Ribonuclease VapC is the RNA-cutting toxin of a toxin–antitoxin system. The site approached by this nanobody was a stretch of helices and adjoining loops, mixing hydrophobic side chains with polar and charged ones. All structures and binding outcomes described here were computed, and none came from experiment.

Target sequence: MRVILDTNVLLAALISPHGPPDMIYRAWRAARFELLTSAAQLDELRRVSRYPKLKTLLPAHRIGAMVNNMQRTIVLDVLPPLPEGVEANDPNDAFLLAMAMTGDADYLVTGDRRAGLLQRGHVGRTRIVTPAKFCAEAL

Starting nanobody, numbered sequentially along its chain: EVQLVESGGGLVQAGGSLRLSCVASGINLSSSLTAWYRQPPGNERDWVATIIDEVTAYADSVKGRFTVSRDNAKNTLYLQMNSLEPEDTATYYCWDNRKDIWGQGTLVTVSS

Folding the sequences together gives this model.
């Protein structure tokens, strides 16, 4: 089972223990599914680790450890543009959809109520679900 | 184009309550890590509370007294402040990580 975790889900896992994002991250660390990431997602996480405003909440060493763990999973090198008929206005949404299609993901997990992603429900074979729904049906 | 506007500050007696609002335009708060900070007079800006998706976190000094929430339909971030103390006197700012922007702030004064 191949799973994409939205960057916000990964950050939420570090911020709040025992919630669905943390349970999903721990399930990945226990080899219960394959995580798909990309060079661009890893770079985004590294940028967040350098935000002085987030230092107390997200210490750089915790984000760094997460990035190091994620580098050993499936890392998508190149993300082609979205095909015709697949649109997103938010660059982060477009990026996640591109990862899902390129990696042939089973799940895209997002906790954000962004317009488009959760309402879309899926892209190709990839199901788009909340962390709570992913825990309930896939773990 | 992108703007955050705080409101709801004022003068309140110790033990009182206030609710701060931060209205966003040009950005969708539901897709961001957003936070409240405060700057006490003569001091640096300190982290207060954060919301990302359904997850919240608080500074130890406000935990149990303050609640951060978000209304996605109104694109508005809230801070409910209860059991206010004189030490809570500060200018309160909302912040958005995706655009790295601040609002202009709203002053809260807690009298003893």
């Amino acid at each position: 089972m191949r799973v994409i975790l939205d960057t916000n889900v990964l950050l939420a896992a570090l911020i709040s223990p025992h919630g669905p994002p943390d349970m999903i991250y721990r399930a990945w660390r226990a080899a219960r599914f394959e995580l798909l990431t990309s060079a661009a997602q890893l770079d985004e996480l590294r940028r967040v680790s350098r935000y002085p405003k987030l230092k107390t909440l997200l210490p750089a060493h915790r984000i760094g450890a997460m990035v190091n763990n994620m580098q050993r999973t499936i890392v998508l090198d190149v993300l082609p543009p979205l095909p015709e008929g697949v649109e997103a206005n938010d660059p982060n949404d477009a990026f996640l959809l591109a990862m899902a299609m390129t990696g042939d993901a089973d799940y895209l997990v997002t906790g954000d109520r962004r317009a488009g992603l959760l309402q879309r429900g899926h892209v190709g074979r990839t199901r788009i679900v909340t962390p709570a729904k992913f825990c309930a049906e896939a773990l | 184009e992108v703007q955050l506007v705080e409101s709801g500050g004022g003068l309140v007696q110790a033990g009182g309550s206030l609710r701060l609002s931060c209205v966003a335009s040009g950005i969708n708060l539901s897709s961001s890590l957003t936070a409240w900070y405060r700057q006490p007079p003569g001091n640096e800006r300190d982290w207060v509370a954060t919301i990302i998706d359904e997850v919240t976190a608080y500074a130890d000094s406000v935990k149990g007294r303050f609640t951060v929430s978000r209304d996605n339909a109104k694109n508005t971030l809230y801070l409910q402040m209860n059991s206010l103390e004189p030490e809570d006197t500060a200018t309160y700012y909302c912040w958005d990580n995706r655009k790295d922007i601040w609002g202009q702030g709203t002053l809260v004064t807690v009298s003893s």

The first mutant changed the binder's aspartate 53 to asparagine, and predicted binding was weaker. This CDR2 aspartate had rested against the target's Gly111, whereas the mutant could not be placed reliably on the target. Asparagine has nearly the same shape but no charge, so the carboxylate may have mattered.

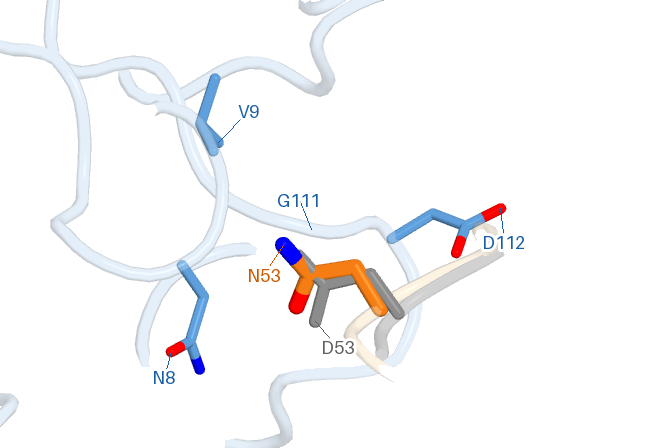
Aspartate 53 to asparagine near target Asn8, Gly111 and Asp112, with the old side chain gray, the new one orange and target residues blue. Each close-up shows one of several predicted models, with close polar atoms joined by dashes; the discussion ignores those that don't recur across predictions.

Serine 30 to arginine, leucine 33 to isoleucine, isoleucine 52 to lysine and aspartate 53 to serine together weakened predicted binding. The binder's Ile52 had lain against target Asn8, Leu11 and Ala12, a largely nonpolar patch that would probably accommodate a charged lysine poorly. With no dependable model of the complex, however, no single substitution could be blamed.

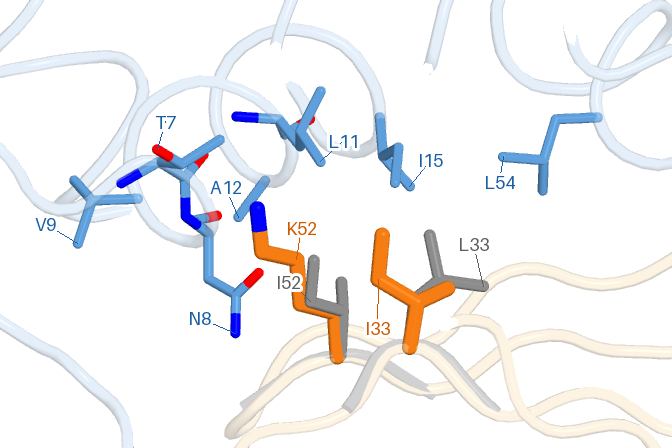
Isoleucine 52 to lysine and leucine 33 to isoleucine, overlaid on the earlier pose near target Leu11, Ala12 and Ile15.

With serine 30 to tyrosine, predicted binding was stronger, and this mutant became the working design. The CDR1 serine had hydrogen-bonded to target Asp112; the tyrosine instead lay against target Arg114. An aromatic ring offers a broad face to an arginine side chain, which may have repaid the lost bond.

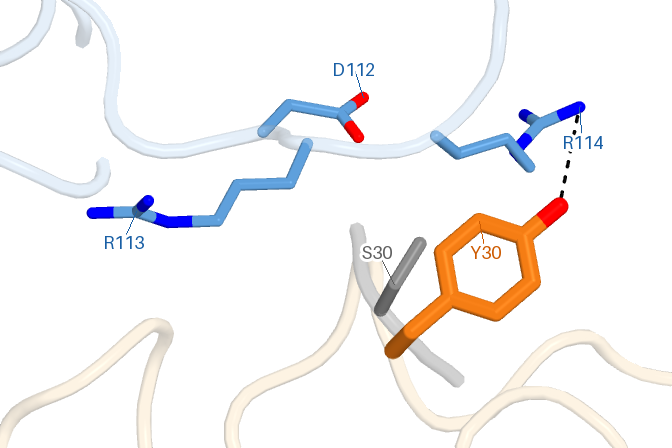
Serine 30 to tyrosine beside target Asp112, Arg113 and Arg114.

Arginine 98 to tyrosine, in CDR3, gave weaker predicted binding. The arginine had formed a salt bridge to target Asp90 in the starting design, but in the working design it only grazed target Asn92. So faint a contact did not explain why the mutant's placement became uncertain.

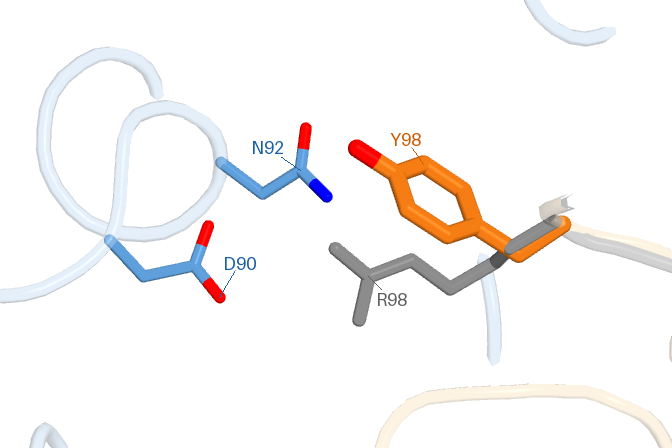
Arginine 98 to tyrosine, overlaid on the earlier pose near target Asp90 and Asn92.

The next mutant combined tyrosine 30 to isoleucine, threonine 56 to leucine, asparagine 97 to aspartate and arginine 98 to isoleucine. Predicted binding was much weaker, with no trustworthy pose. The ring against target Arg114 was gone, and a charge had arrived at binder position 97, which had made a backbone hydrogen bond with target Tyr51. Either might have contributed.

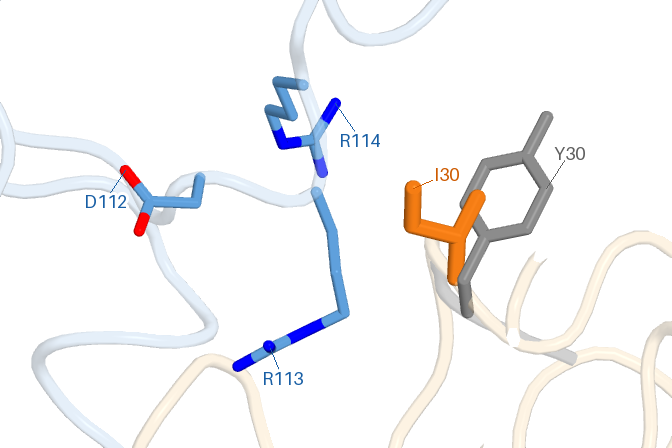
Tyrosine 30 to isoleucine near target Asp112, Arg113 and Arg114.

Leucine 33 to methionine, aspartate 53 to serine, glutamate 54 to aspartate and aspartate 100 to glutamate, made together, left predicted binding weaker. The original residues had met the target at Leu54, Gly111, Arg113, and Tyr51 and Lys53, respectively. The mutant's position was unresolved and the cause unclear, although it again lacked the binder's Asp53.

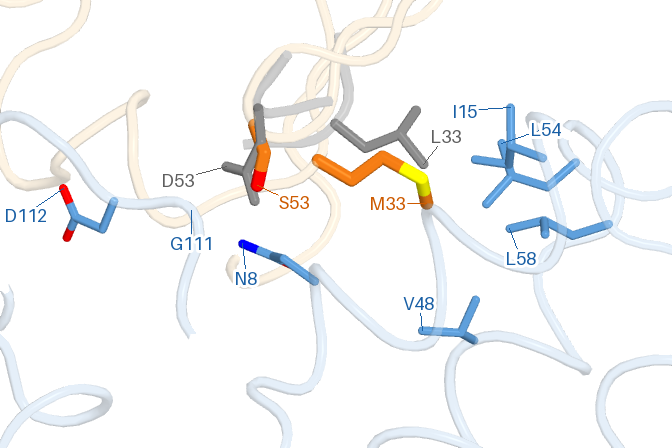
Leucine 33 to methionine and aspartate 53 to serine, with target Asn8, Leu54 and Gly111.

Tyrosine 30 to serine, isoleucine 52 to valine, glutamate 54 to aspartate and threonine 56 to isoleucine left predicted binding about the same, and were not kept. The serine only brushed target Arg114 and Asp112. The smaller valine retained target Asn8 and Ala12 but lost Leu11, the aspartate preserved the salt bridge to target Arg113, and binder position 56 still made no stable contact. These trims were tolerated as a group, though gains and losses could have cancelled.

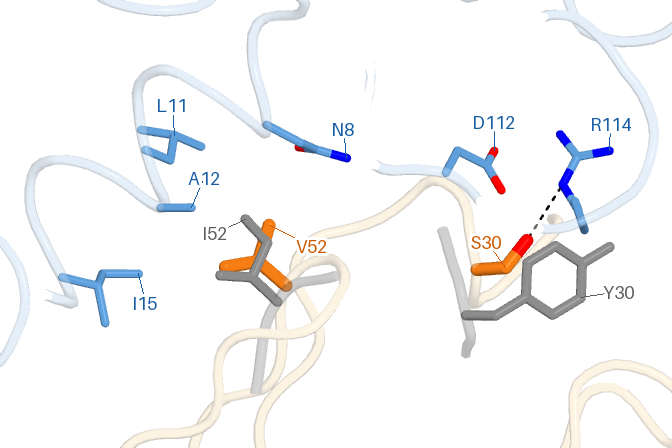
Isoleucine 52 to valine and tyrosine 30 to serine, with target Asn8, Leu11, Ala12 and Arg114.

After asparagine 28 to aspartate, tyrosine 30 to lysine, threonine 50 to asparagine and aspartate 100 to glycine, predicted binding was far weaker. No convincing complex emerged. Lysine brought a positive charge near target Arg114, asparagine made the contact site for target Leu57 more polar, and glycine removed the salt bridge to target Lys53. All were plausible costs, but none was isolated.

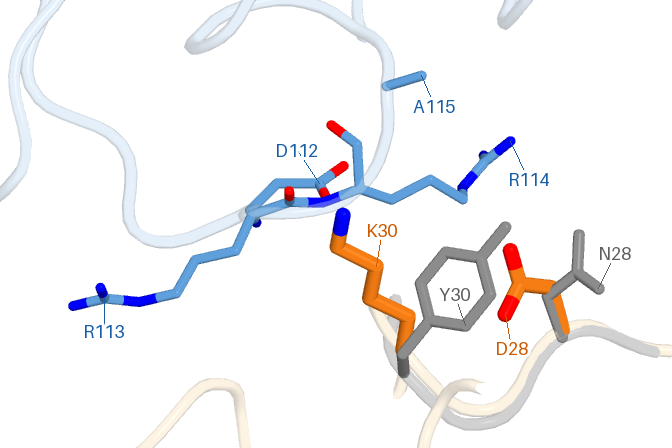
Tyrosine 30 to lysine and asparagine 28 to aspartate, overlaid on the earlier pose near target Asp112 and Arg114.

Glutamate 54 to tyrosine made little difference to predicted binding and was set aside. The CDR2 salt bridge to target Arg113 gave way to glancing contact with target Pro20, Pro21 and Pro131. Elsewhere, the binder's Glu44 paired with target Lys53, while the binder's Asn97 lost its backbone bond to target Tyr51. The bridge to Arg113 appeared dispensable.

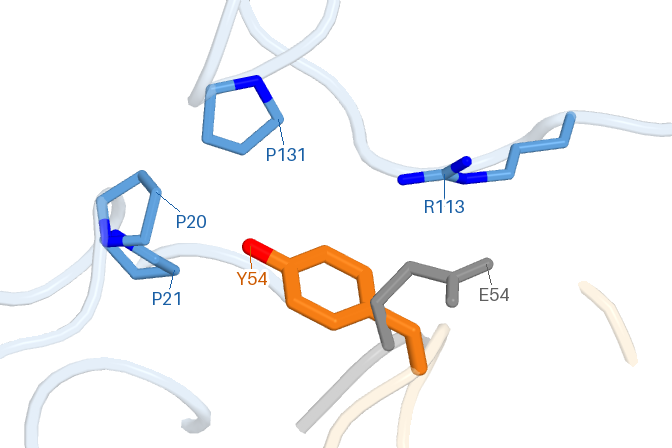
Glutamate 54 to tyrosine among target Pro20, Pro21, Arg113 and Pro131.

Aspartate 53 to histidine sharply weakened predicted binding, and the nanobody no longer had a well-defined position. Histidine removed the negative charge and added bulk beside target Gly111. Since asparagine had also fared poorly, though less so, both charge and size probably mattered.

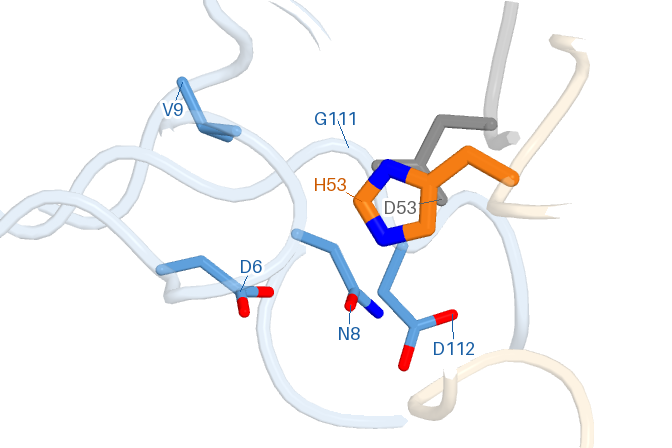
Aspartate 53 to histidine near target Asp6, Asn8, Gly111 and Asp112.

For glutamate 54 to aspartate alone, predicted binding was essentially unchanged, and the working design stayed as it was. This time the shorter acid held no lasting contact with target Arg113. Exposed salt bridges compete with water and often contribute little, which would fit both substitutions tried here.

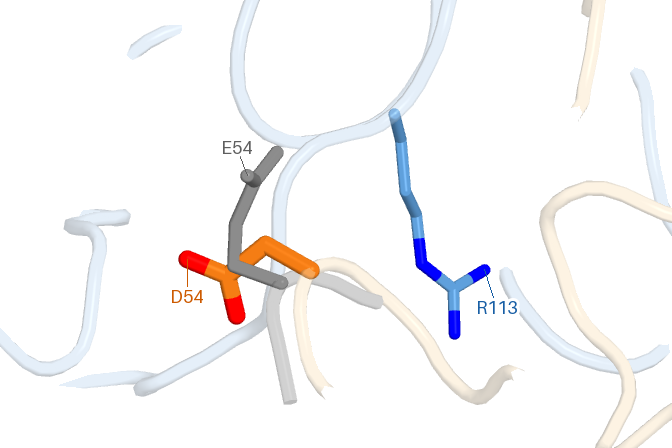
Glutamate 54 to aspartate beside target Arg113.

Valine 55 to isoleucine led to weaker predicted binding. The CDR2 valine had nestled against target Ala12, Ile15 and Ser16. Adding just one carbon left the pose in doubt, suggesting that there was little spare room.

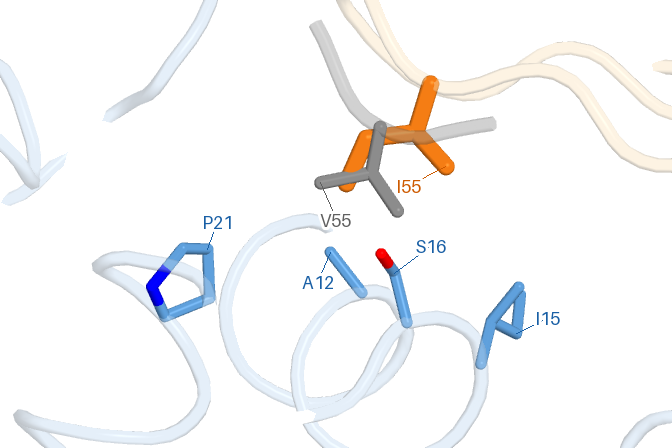
Valine 55 to isoleucine against target Ala12, Ile15 and Ser16.

Tyrosine 30 to leucine produced no clear change in predicted binding and was not adopted. The leucine gave up the contact with target Arg114 and found no stable replacement. That cast doubt on ring packing as the whole explanation for tyrosine's earlier advantage over serine.

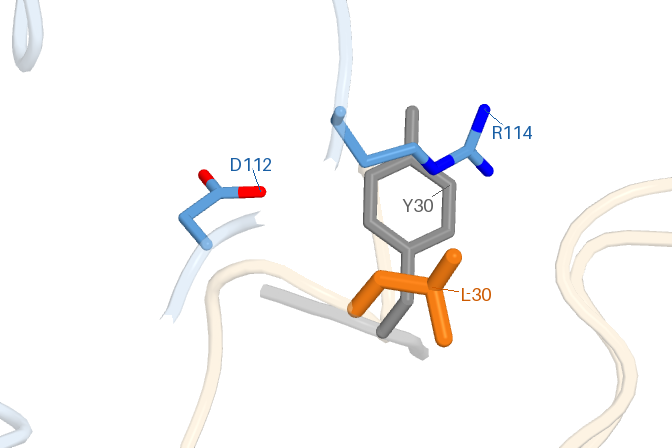
Tyrosine 30 to leucine near target Asp112 and Arg114.

Asparagine 97 to isoleucine made predicted binding much stronger and was carried into the working design. In place of a backbone hydrogen bond with target Tyr51, this CDR3 position now packed against target Tyr51 and Leu54. Covering those side chains with a hydrocarbon probably suited them better than a polar amide did.

Other contacts appeared too: binder Leu33 with target Ile15, binder Tyr37 with target Thr56, and binder Glu44 with target Lys53. The binder's Arg98 now lay against target Thr7 and Leu11, hydrogen-bonded to target Asn8 and formed a salt bridge with the target's own Glu44.

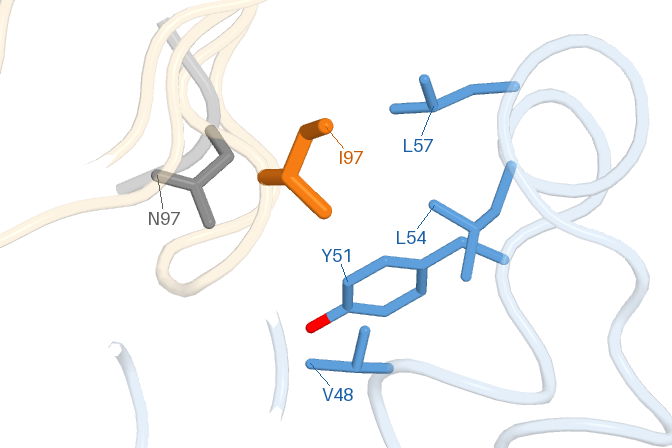
Asparagine 97 to isoleucine among target Val48, Tyr51, Leu54 and Leu57.

With serine 31 to asparagine, predicted binding was markedly weaker, and no reliable pose was found. The CDR1 serine had been linked to target Asn8 by a backbone hydrogen bond. Such a bond need not depend on the side chain, so the contact offered no clear explanation.

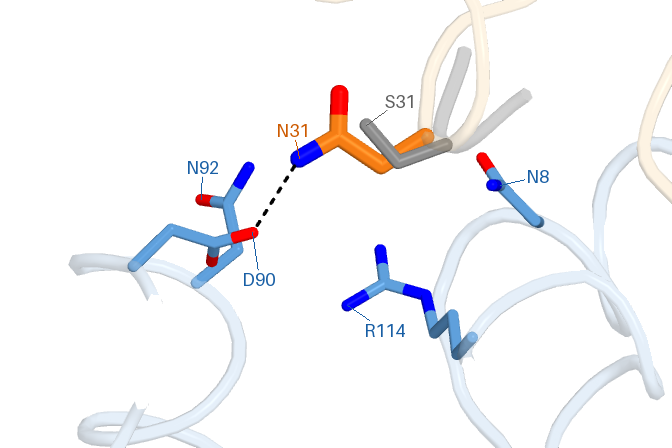
Serine 31 to asparagine near target Asn8, Asp90, Asn92 and Arg114.

Serine 31 to asparagine was then combined with threonine 56 to isoleucine, arginine 98 to tyrosine and aspartate 100 to asparagine. Predicted binding was stronger, and all four entered the working design. On the binder, Asn31 kept the backbone bond to target Asn8, Asn100 stayed against target Tyr51, and Ile56 made no persistent contact. Tyr98 gave up the salt bridge but packed against target Thr7, Asn8, Leu11 and Val48 while hydrogen-bonding to Asn8. Binder Asp53 also reached target Asn8, while binder Leu33 and Ile52 lost target Ile15 and Leu11, respectively.

This mutant alone could not assign credit. The substitutions at 31 and 98 had each weakened predicted binding singly, so their effects seemed to depend on their neighbours. For position 98, the new surroundings it gained after isoleucine arrived at 97 were a plausible reason.

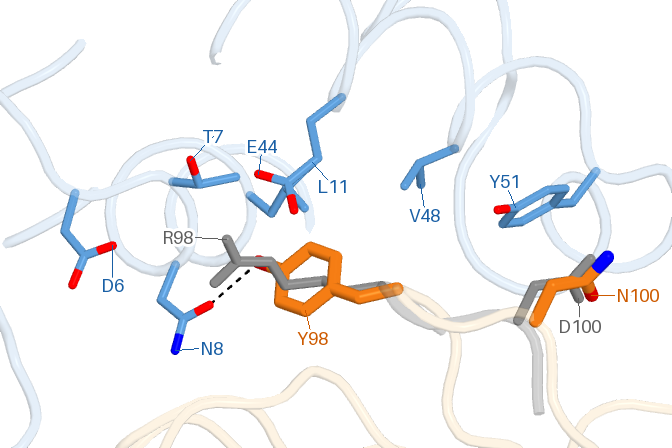
Arginine 98 to tyrosine and aspartate 100 to asparagine, with target Asn8, Leu11, Glu44, Val48 and Tyr51.

Tyrosine 30 to serine, asparagine 31 to serine, alanine 57 to leucine and tyrosine 98 to phenylalanine together gave far weaker predicted binding. Phenylalanine lacked the hydroxyl that may have bonded to target Asn8, leucine added bulk where alanine had just reached target Ile15, and the ring beside target Arg114 was lost. The complex could not be modelled with confidence, and these possibilities remained entangled.

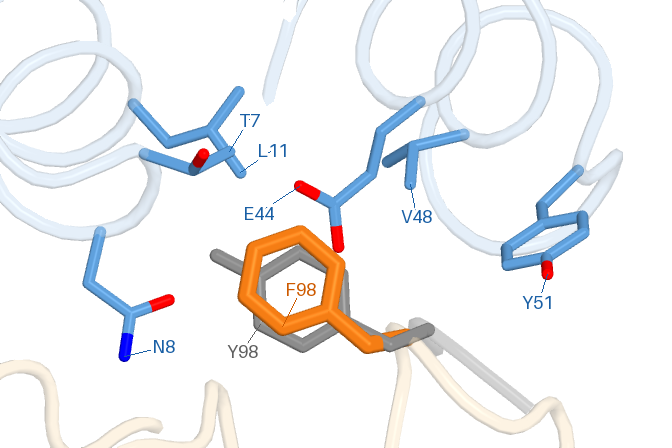
Tyrosine 98 to phenylalanine among target Thr7, Asn8, Leu11 and Val48.

Reverting tyrosine 98 to arginine by itself weakened predicted binding. Arginine restored the salt bridge to target Glu44 and kept the hydrogen bond to target Asn8, but no longer packed against Asn8 or Val48. Binder Ile52 regained target Leu11, while hydrogen bonds from binder Tyr37, Arg45 and Asp53 were lost. This isolated a benefit of tyrosine in this setting, probably because its ring filled the space better.

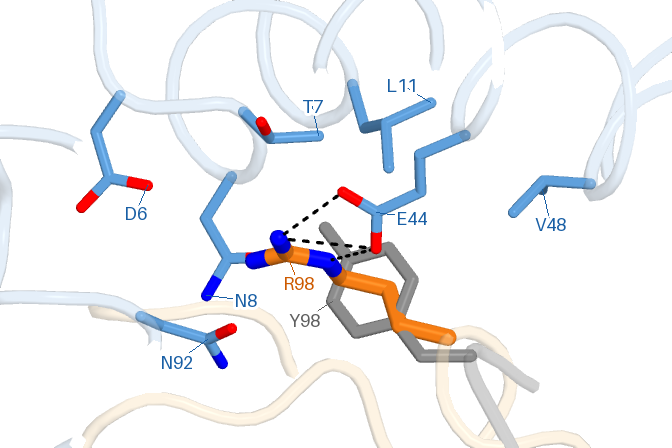
Tyrosine 98 to arginine among target Thr7, Asn8, Leu11, Glu44 and Val48.

The best design overall therefore carried Tyr30, Asn31, Ile56, Ile97, Tyr98 and Asn100. Its predicted binding was much stronger than that of the starting nanobody, and its interface was modelled with confidence.

Final sequence: EVQLVESGGGLVQAGGSLRLSCVASGINLYNSLTAWYRQPPGNERDWVATIIDEVIAYADSVKGRFTVSRDNAKNTLYLQMNSLEPEDTATYYCWDIYKNIWGQGTLVTVSS

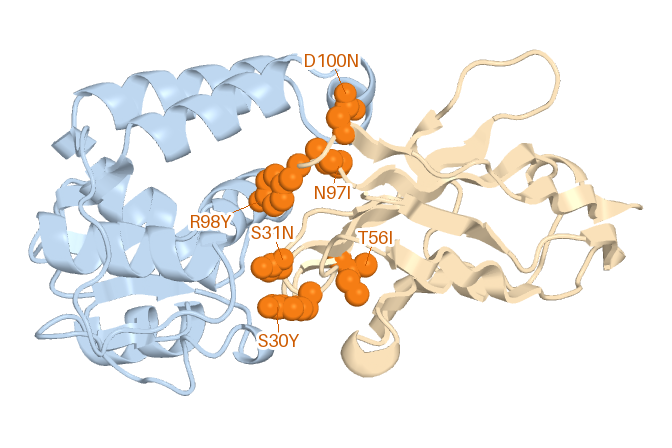
The whole final complex, with the target pale blue, the binder pale orange and side chains that differ from the start as orange spheres.

The predictions favored a binder that covered the target's hydrophobic helical surface with CDR3. They preferred isoleucine at 97, joining Trp95 against target Tyr51 and Leu54, and, in that setting, tyrosine at 98 against target Thr7, Asn8, Leu11 and Val48. In CDR2 they favored aspartate at 53 by target Asn8 and Gly111, and compact nonpolar residues at 52 and 55 around target Ala12. In CDR1, tyrosine or leucine served at 30. The framework supplied further contacts, although these were never varied: Tyr37, Glu44, Arg45 and Trp102 met target Lys53, and Trp47 lay against target Thr56 and Leu57.

The predictions argued against replacing the binder's Asp53, enlarging its Val55, or introducing Asn31 or Tyr98 without their accompanying substitutions. Binder position 54 was permissive, and salt bridges to target Arg113 and Glu44 appeared less valuable than well-fitted packing.